Interviewer: The target is a phage envelope protein from Legionella, or possibly one domain of it: MKPSTEAIAFIKQSLDGCFNNTIIFPEHVKKLAEMGVIRYEVDLKANHIDYYFNDKTTHREEIALTQTAVNNNFDKESVQKTISAIQQQMIDYPTFLERIVAAGTQKYVVDIIAQQVIYQGMEEQLIEDFPKTEQKQSIPCE

The starting design is a 63-residue minibinder: GSSSRFPSFSAEAAREIFRAPREALARNFRENGDSELLELFVSYGLKNGDYDAADRAIDRILQ

In silico complex, binder last:
């Protein structure tokens, strides 16, 4: 069984938007989640993305772009700085990918259910939770 | 300790992303009886606290 033609077409369009800066990461993730994607894995060594749907189907997209030599030394600080840079809109997504690869990232996982991104090097990883709002705004009425 | 979290987006966007899979997960539960993903979804919503409205909506769907 495989995902719908509509879901696959959207994945291709949205991924292209990420690479040309017409779609930002949260919009991409939100739409994937609406279509039933629970997790996706960006393999920066093999240059593909695997999308996992809630019904246990999968879809793979090849990434035509990126990298350079594999770095087996995972530099967490460099990855964290790169994350901050894209968050502040100082760099674009292709530059973000180049820098995390240079810092030793071999794969990253966006876990939509757990709301975290896991950056994986050869023997180490960095877990980044999605941003949280302050709980103090629990309002007595709806 | 804990490093920068959710580096690419705001907390408001994260809340919207949390709510986004809700209908697909509910449908999968109804059609396939697989409660594992829905239980994880509920557990993370309760743990994060910002998603209480989504949690109530999930309860209504499961009735």
């Amino acid at each position: 069984m495989k995902p719908s033609t509509e879901a696959i077409a959207f994945i291709k369009q949205s991924l292209d938007g990420c690479f040309n800066n017409t779609i930002i990461f949260p919009e991409h993730v939100k739409k994937l989640a609406e279509m039933g994607v629970i997790r996706y894995e960006v393999d920066l060594k093999a240059n593909h993305i695997d999308y996992y749907f809630n019904d246990k189907t999968t879809h793979r997209e090849e990434i035509a772009l990126t990298q350079t030599a594999v770095n087996n030394n995972f530099d967490k600080e460099s990855v964290q700085k790169t994350i901050s840079a894209i968050q502040q809109q100082m760099i674009d997504y292709p530059t973000f990918l180049e820098r995390i690869v240079a810092a030793g990232t071999q794969k990253y996982v966006v876990d939509i259910i757990a709301q975290q991104v896991i950056y994986q090097g050869m023997e180490e990883q960095l877990i980044e939770d999605f941003p949280k709002t302050e709980q103090k705004q629990s309002i007595p009425c709806e | 300790g804990s490093s920068s979290r959710f580096p690419s987006f705001s907390a408001e966007a994260a809340r919207e992303i949390f709510r986004a899979p809700r209908e697909a997960l509910a449908r999968n539960f109804r059609e396939n009886g697989d409660s594992e993903l829905l239980e994880l979804f509920v557990s993370y919503g309760l743990k994060n606290g910002d998603y209480d409205a989504a949690d109530r909506a999930i309860d209504r769907i499961l009735q």

Where do they meet?

Designer: The binder's opening loop and first helix lie against target Phe25, Pro26, Lys30 and Phe130 through Thr133. Its second helix meets target Ile38, Asn54, Ile113 and Ala114. All structures and effects here come from computation, not experiment. Each variant is compared with the parent sequence, meaning the best design so far.

Interviewer: Is the variant with binder replacements P7F and K47S predicted to gain or lose affinity?

Designer: Likely neither, so the parent sequence stays. Binder Pro7 has no stable contact, whereas Phe7 nestles against target Phe25, Ile86, Tyr93 and Phe96. Position 47 stays out of contact. The contacts don't explain why the added hydrophobic packing brings no net gain.

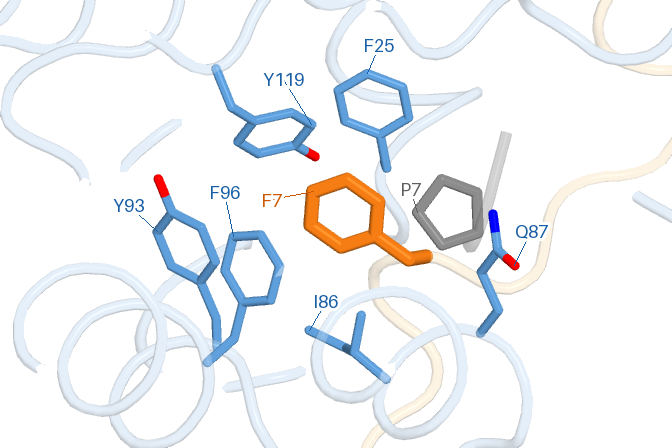
P7F near target Phe25, Ile86, Tyr93 and Phe96, with the old side chain gray, the new one orange and target residues blue. Throughout, dashed lines are the polar contacts of just the one model drawn; the discussion ignores those that don't recur across predictions.

Interviewer: Do I17Y and N28Y disrupt association?

Designer: Yes, severely, by prediction, leaving no reliable placement for the binder. Its Ile17 ordinarily rests against target Pro26, Val29, Lys30 and Phe130, while its Asn28 grazes target Asn54 and Asp55. Tyrosine may be too bulky at either position.

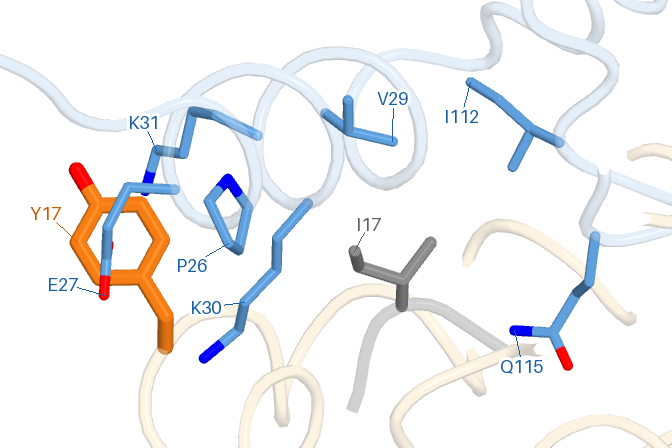
I17Y overlaid on the parent pose, near target Pro26, Val29 and Lys30.

Interviewer: Would S8T with A11L be expected to raise or lower binding?

Designer: Lower it sharply, most likely, and the binder's position becomes uncertain. Its Ser8 is peripheral, but its Ala11 sits against target Lys132 and Thr133. Leucine may not fit there, though threonine could share the blame.

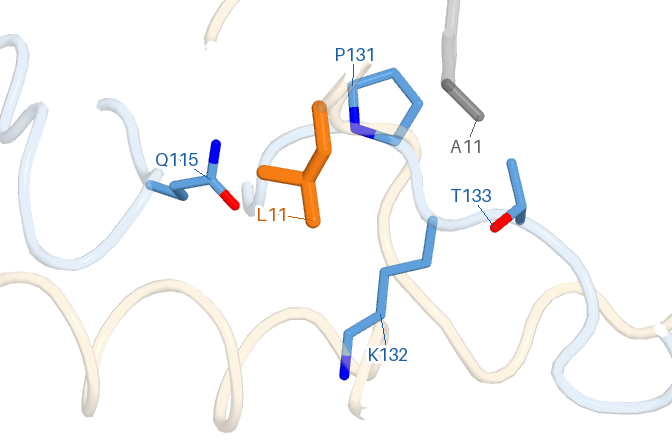
A11L overlaid on the parent pose, near target Pro131, Lys132 and Thr133.

Interviewer: Any predicted binding penalty from N28K and D34E?

Designer: Yes, a large predicted penalty, with no dependable bound structure. Binder Asn28 only brushes target Asn54 and Asp55, and binder Asp34 only brushes target Lys56. Such light contacts don't explain the loss.

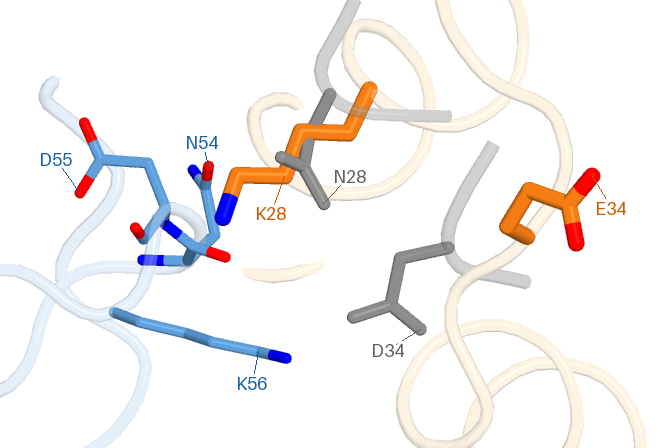
N28K and D34E overlaid on the parent pose, near target Asn54, Asp55 and Lys56.

Interviewer: S8A with Y44H: keep or toss, going by predicted binding?

Designer: Either, since predicted binding is about the same; the parent sequence stays. Binder Ala8 gives up serine's faint contacts with target Pro26, Ile86 and Gln87. Binder His44 covers target Ile113 and Ala114 as tyrosine does, suggesting that a smaller ring can serve.

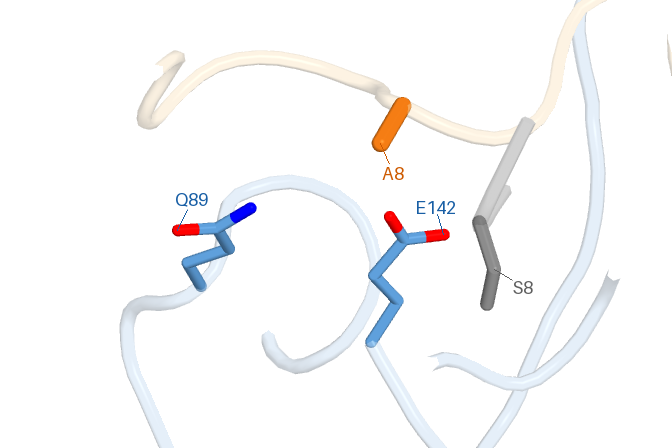
S8A, with the old binder overlaid on the new pose, near target Gln89 and Glu142.

Interviewer: Is predicted binding better after F41W and D50T, or not?

Designer: Not. It's predicted to be far worse, with no trustworthy docking arrangement. In the parent sequence, Phe41 leans on target Ile113 and Asp50 hydrogen-bonds to target Gln135. Crowding by tryptophan or loss of that bond could be responsible.

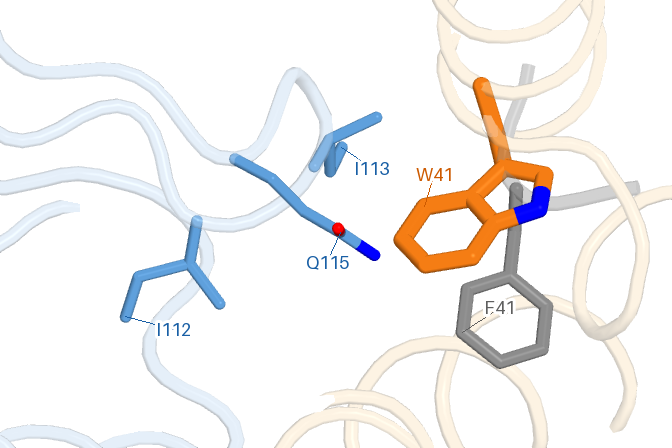
F41W near target Ile112, Ile113 and Gln115.

Interviewer: Is the L37Y and Y44I variant expected to gain or lose affinity?

Designer: Likely to gain, and it becomes the parent sequence. Binder Tyr37 keeps leucine's partners, target Ile38 and Asn54, and binder Ile44 still meets target Ile113 and Ala114. A ring with a hydroxyl may suit the partly polar surface around Asn54, but the whole binder shifts, and neither replacement can be credited alone.

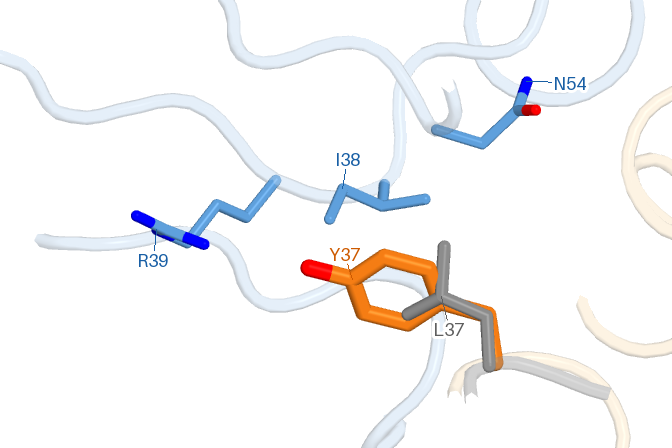
L37Y near target Ile38, Arg39 and Asn54.

Interviewer: Do P21A and I44Y disrupt association?

Designer: No, association is predicted to improve, and both carry forward. Binder Pro21 presses against target Ala33 and Ile113, whereas Ala21 only skims target Ala33 and Ile112. The restored binder Tyr44 keeps isoleucine's partners. Elsewhere, binder Leu25 reaches target Ile113 as binder Leu40 leaves it, binder Arg27 hydrogen-bonds to the backbone of target Glu34, and binder Tyr37 reaches target Lys56. Removing proline may let the helix settle better, though tyrosine's return could also contribute.

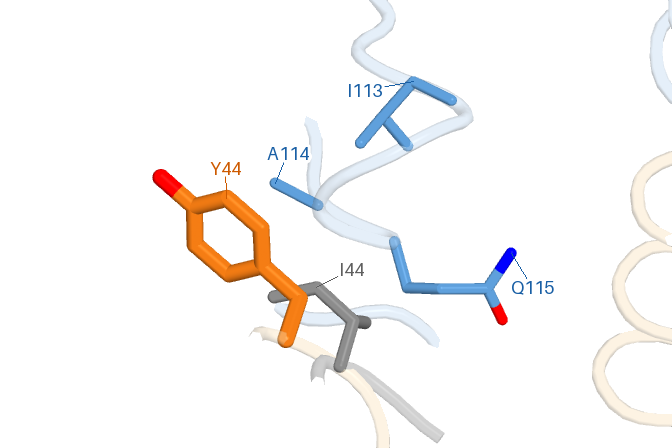
I44Y near target Ile113, Ala114 and Gln115.

Interviewer: Would L25K with Y51F be predicted to raise or lower binding?

Designer: Lower it greatly, most likely, with no convincing complex. Binder Leu25 lies against target Ile113, a hydrophobic neighbor that would offer a charged lysine little. Binder Tyr51 only grazes target Gln115 and Pro131, but its lost hydroxyl might matter too.

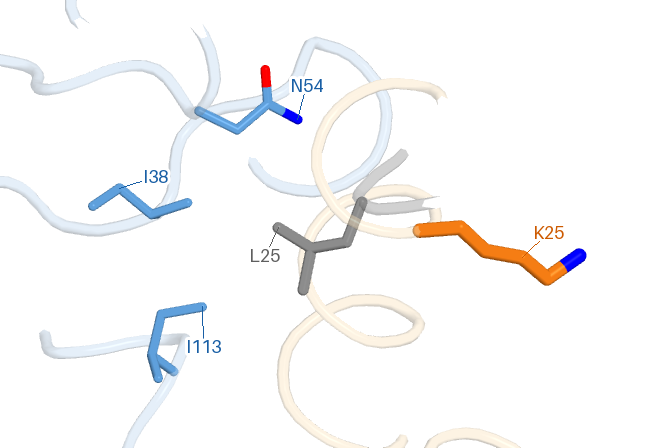
L25K overlaid on the parent pose, near target Ile38, Asn54 and Ile113.

Interviewer: Any penalty from A21R and D34M?

Designer: Yes, a heavy predicted one, and the binder cannot be placed reliably. Its Asp34 now forms a salt bridge with target Lys56, which uncharged methionine cannot do. Arginine may also be too large for the space binder Ala21 occupies near target Ala33 and Ile112.

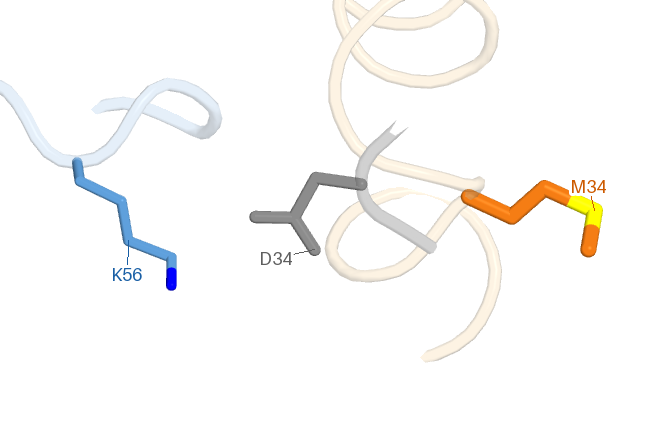
D34M overlaid on the parent pose, near target Lys56.

Interviewer: P7S with A14D: keep or toss?

Designer: Toss; predicted binding worsens. Binder position 7 stays marginal. Binder Ala14 fits against target Pro131, but Asp14 makes only glancing contact, and binder Ala11 loses that proline too. Charge probably suits this nonpolar spot poorly, and a hydrogen bond gained between binder Tyr51 and target Gln115 doesn't compensate.

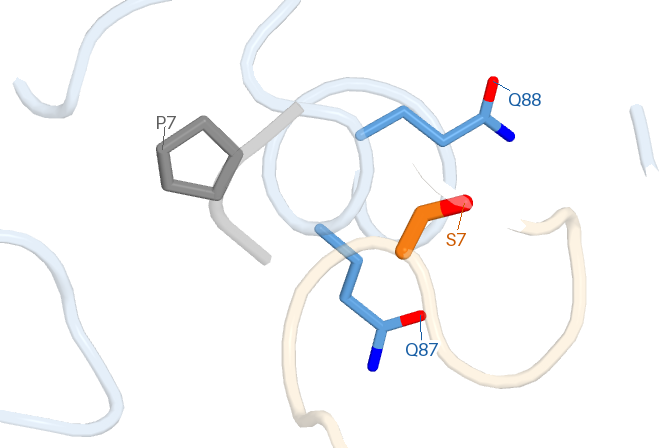
P7S, with the old binder overlaid on the new pose, near target Gln87 and Gln88.

Interviewer: Is modelled binding better after N48R, or not?

Designer: Better, yes, by prediction, and this becomes the parent sequence. Binder Asn48 simply rests against target Lys132. Arg48 keeps that contact, forms a salt bridge with target Asp129 and hydrogen-bonds to the backbone of target Ala114, while its own backbone bonds to Lys132. As the only replacement, it earns the credit, probably through its reach and positive charge.

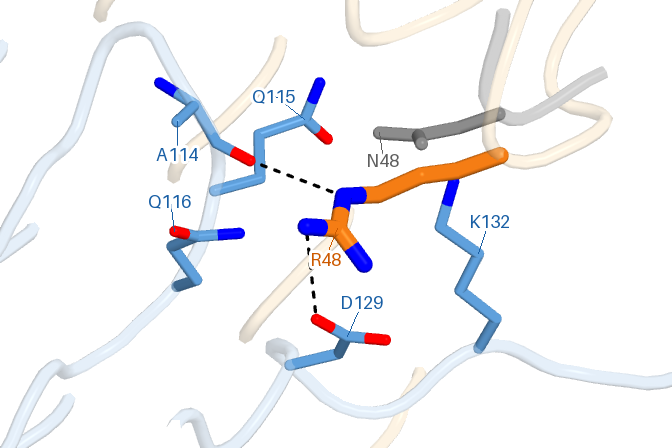
N48R near target Ala114, Asp129 and Lys132.

Interviewer: Is the A24I and L25V variant predicted to gain or lose affinity?

Designer: Likely to lose a great deal. Binder Ile24 touches target Ala33, Gly36 and Asn54, but alanine's backbone hydrogen bond to Asn54 disappears. The shorter binder Val25 hardly reaches target Ile113, and binder Ala20 leaves target Ala33 and Glu34 despite gains elsewhere. Both new residues branch near the backbone, which helices tend to disfavor, so they may unsettle the fit.

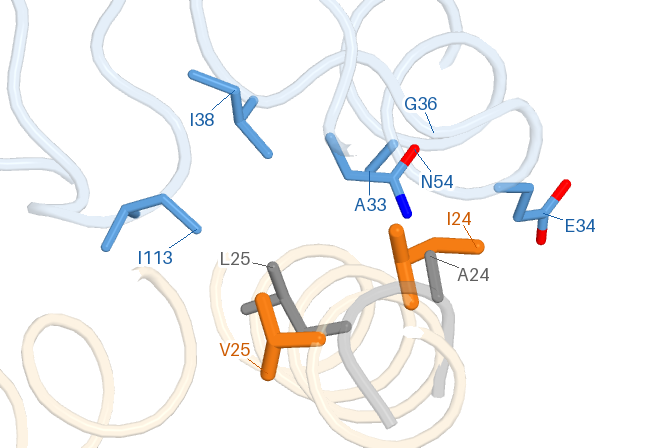
A24I and L25V near target Ala33, Gly36, Asn54 and Ile113.

Interviewer: Does R27K disrupt association?

Designer: No, predicted association is essentially unaffected, and arginine stays. Binder Lys27 loses the hydrogen bond to the backbone of target Glu34, while binder Phe6 picks up target Gln89. That bond seems dispensable, or the new contact offsets it.

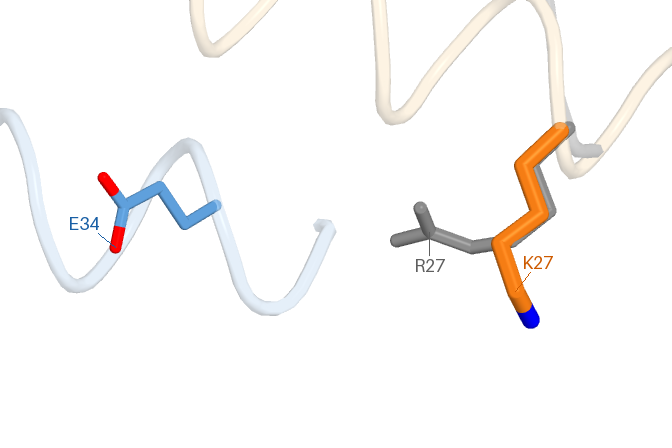
R27K near target Glu34.

Interviewer: Would E16D with Y44L be expected to raise or lower binding?

Designer: Lower it, most likely. Binder Asp16 still touches target Lys30 but loses glutamate's salt bridge, presumably because it is shorter. Binder Leu44 retains target Ile113 and Ala114. The missing bridge is a plausible cause, though its effect isn't isolated.

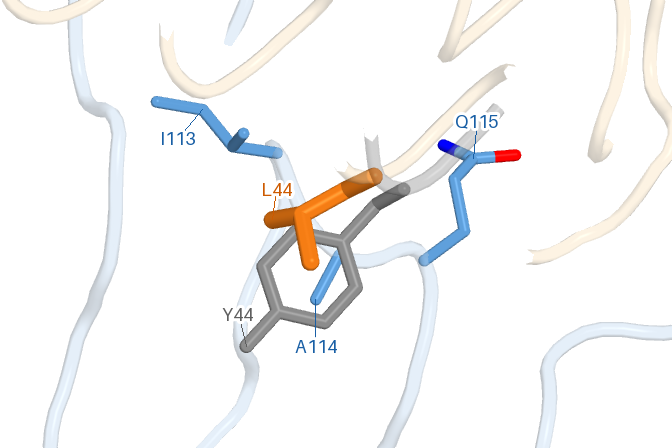
Y44L near target Ile113, Ala114 and Gln115.

Interviewer: Any penalty from F6W and I17F?

Designer: Yes, a large predicted one. Binder Phe6 only skims target Gln87, whereas Trp6 spreads over target Ile24, Phe25, Pro26 and Ile86. Binder Phe17 keeps target Val29 but trades Pro26 and Lys30 for Ala33, Ile112, Gln115 and Phe130. Meanwhile, binder Ala11 loses target Pro131 and Lys132, and binder Ala13 loses target Pro26. The bigger rings may push the first helix out of place.

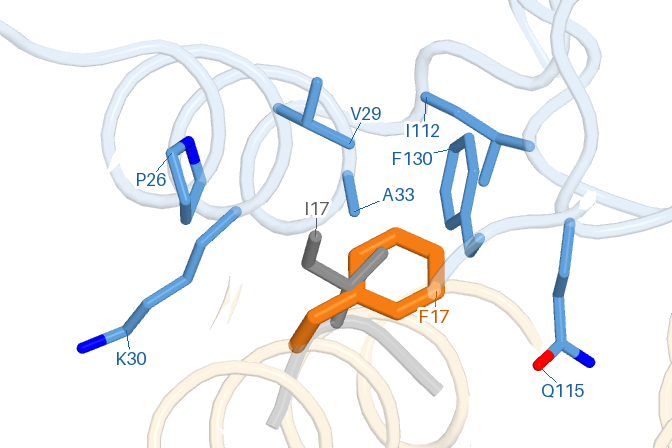
I17F near target Pro26, Val29, Lys30, Ile112 and Phe130.

Interviewer: Which design comes out best overall?

Designer: The one carrying P21A, L37Y and N48R, with a confidently modelled interface and far better predicted binding than the start: GSSSRFPSFSAEAAREIFRAAREALARNFRENGDSEYLELFVSYGLKRGDYDAADRAIDRILQ

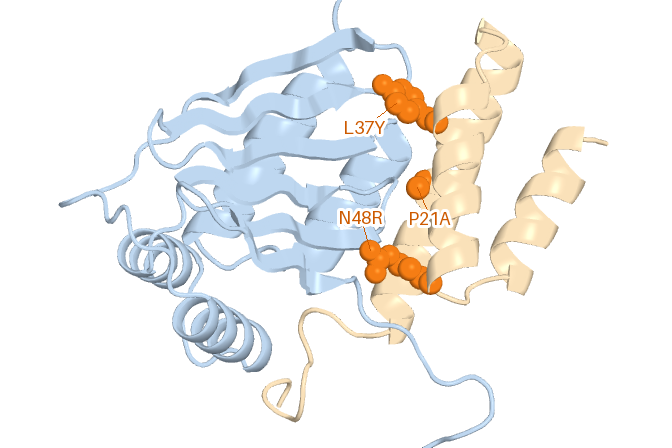
The final complex, with the target pale blue, the binder pale orange and side chains that differ from the start as orange spheres.

Interviewer: What does this target want from a binder?

Designer: The predictions favor a close-fitting first helix. That means small binder side chains at 11, 14, 21 and 24, isoleucine at 17 against target Pro26 and Val29, and leucine at 25 against target Ile113. Binder Phe9, never varied, covers target Phe25 and Phe130.

On the binder's second helix, they favor Tyr37 by target Ile38 and Asn54, and Phe41 and Tyr44 by target Ile113, although position 44 appears to tolerate alternatives. Charges pair up as well: binder Glu16 with target Lys30, binder Asp34 and Glu36 with target Lys56, and binder Arg48 with target Asp129.

They disfavor extra bulk at binder positions 11, 17, 21, 24 and 41, charge at 14 or 25, and broken salt bridges. Those warnings come from paired replacements, so the best-supported single choice is arginine at 48.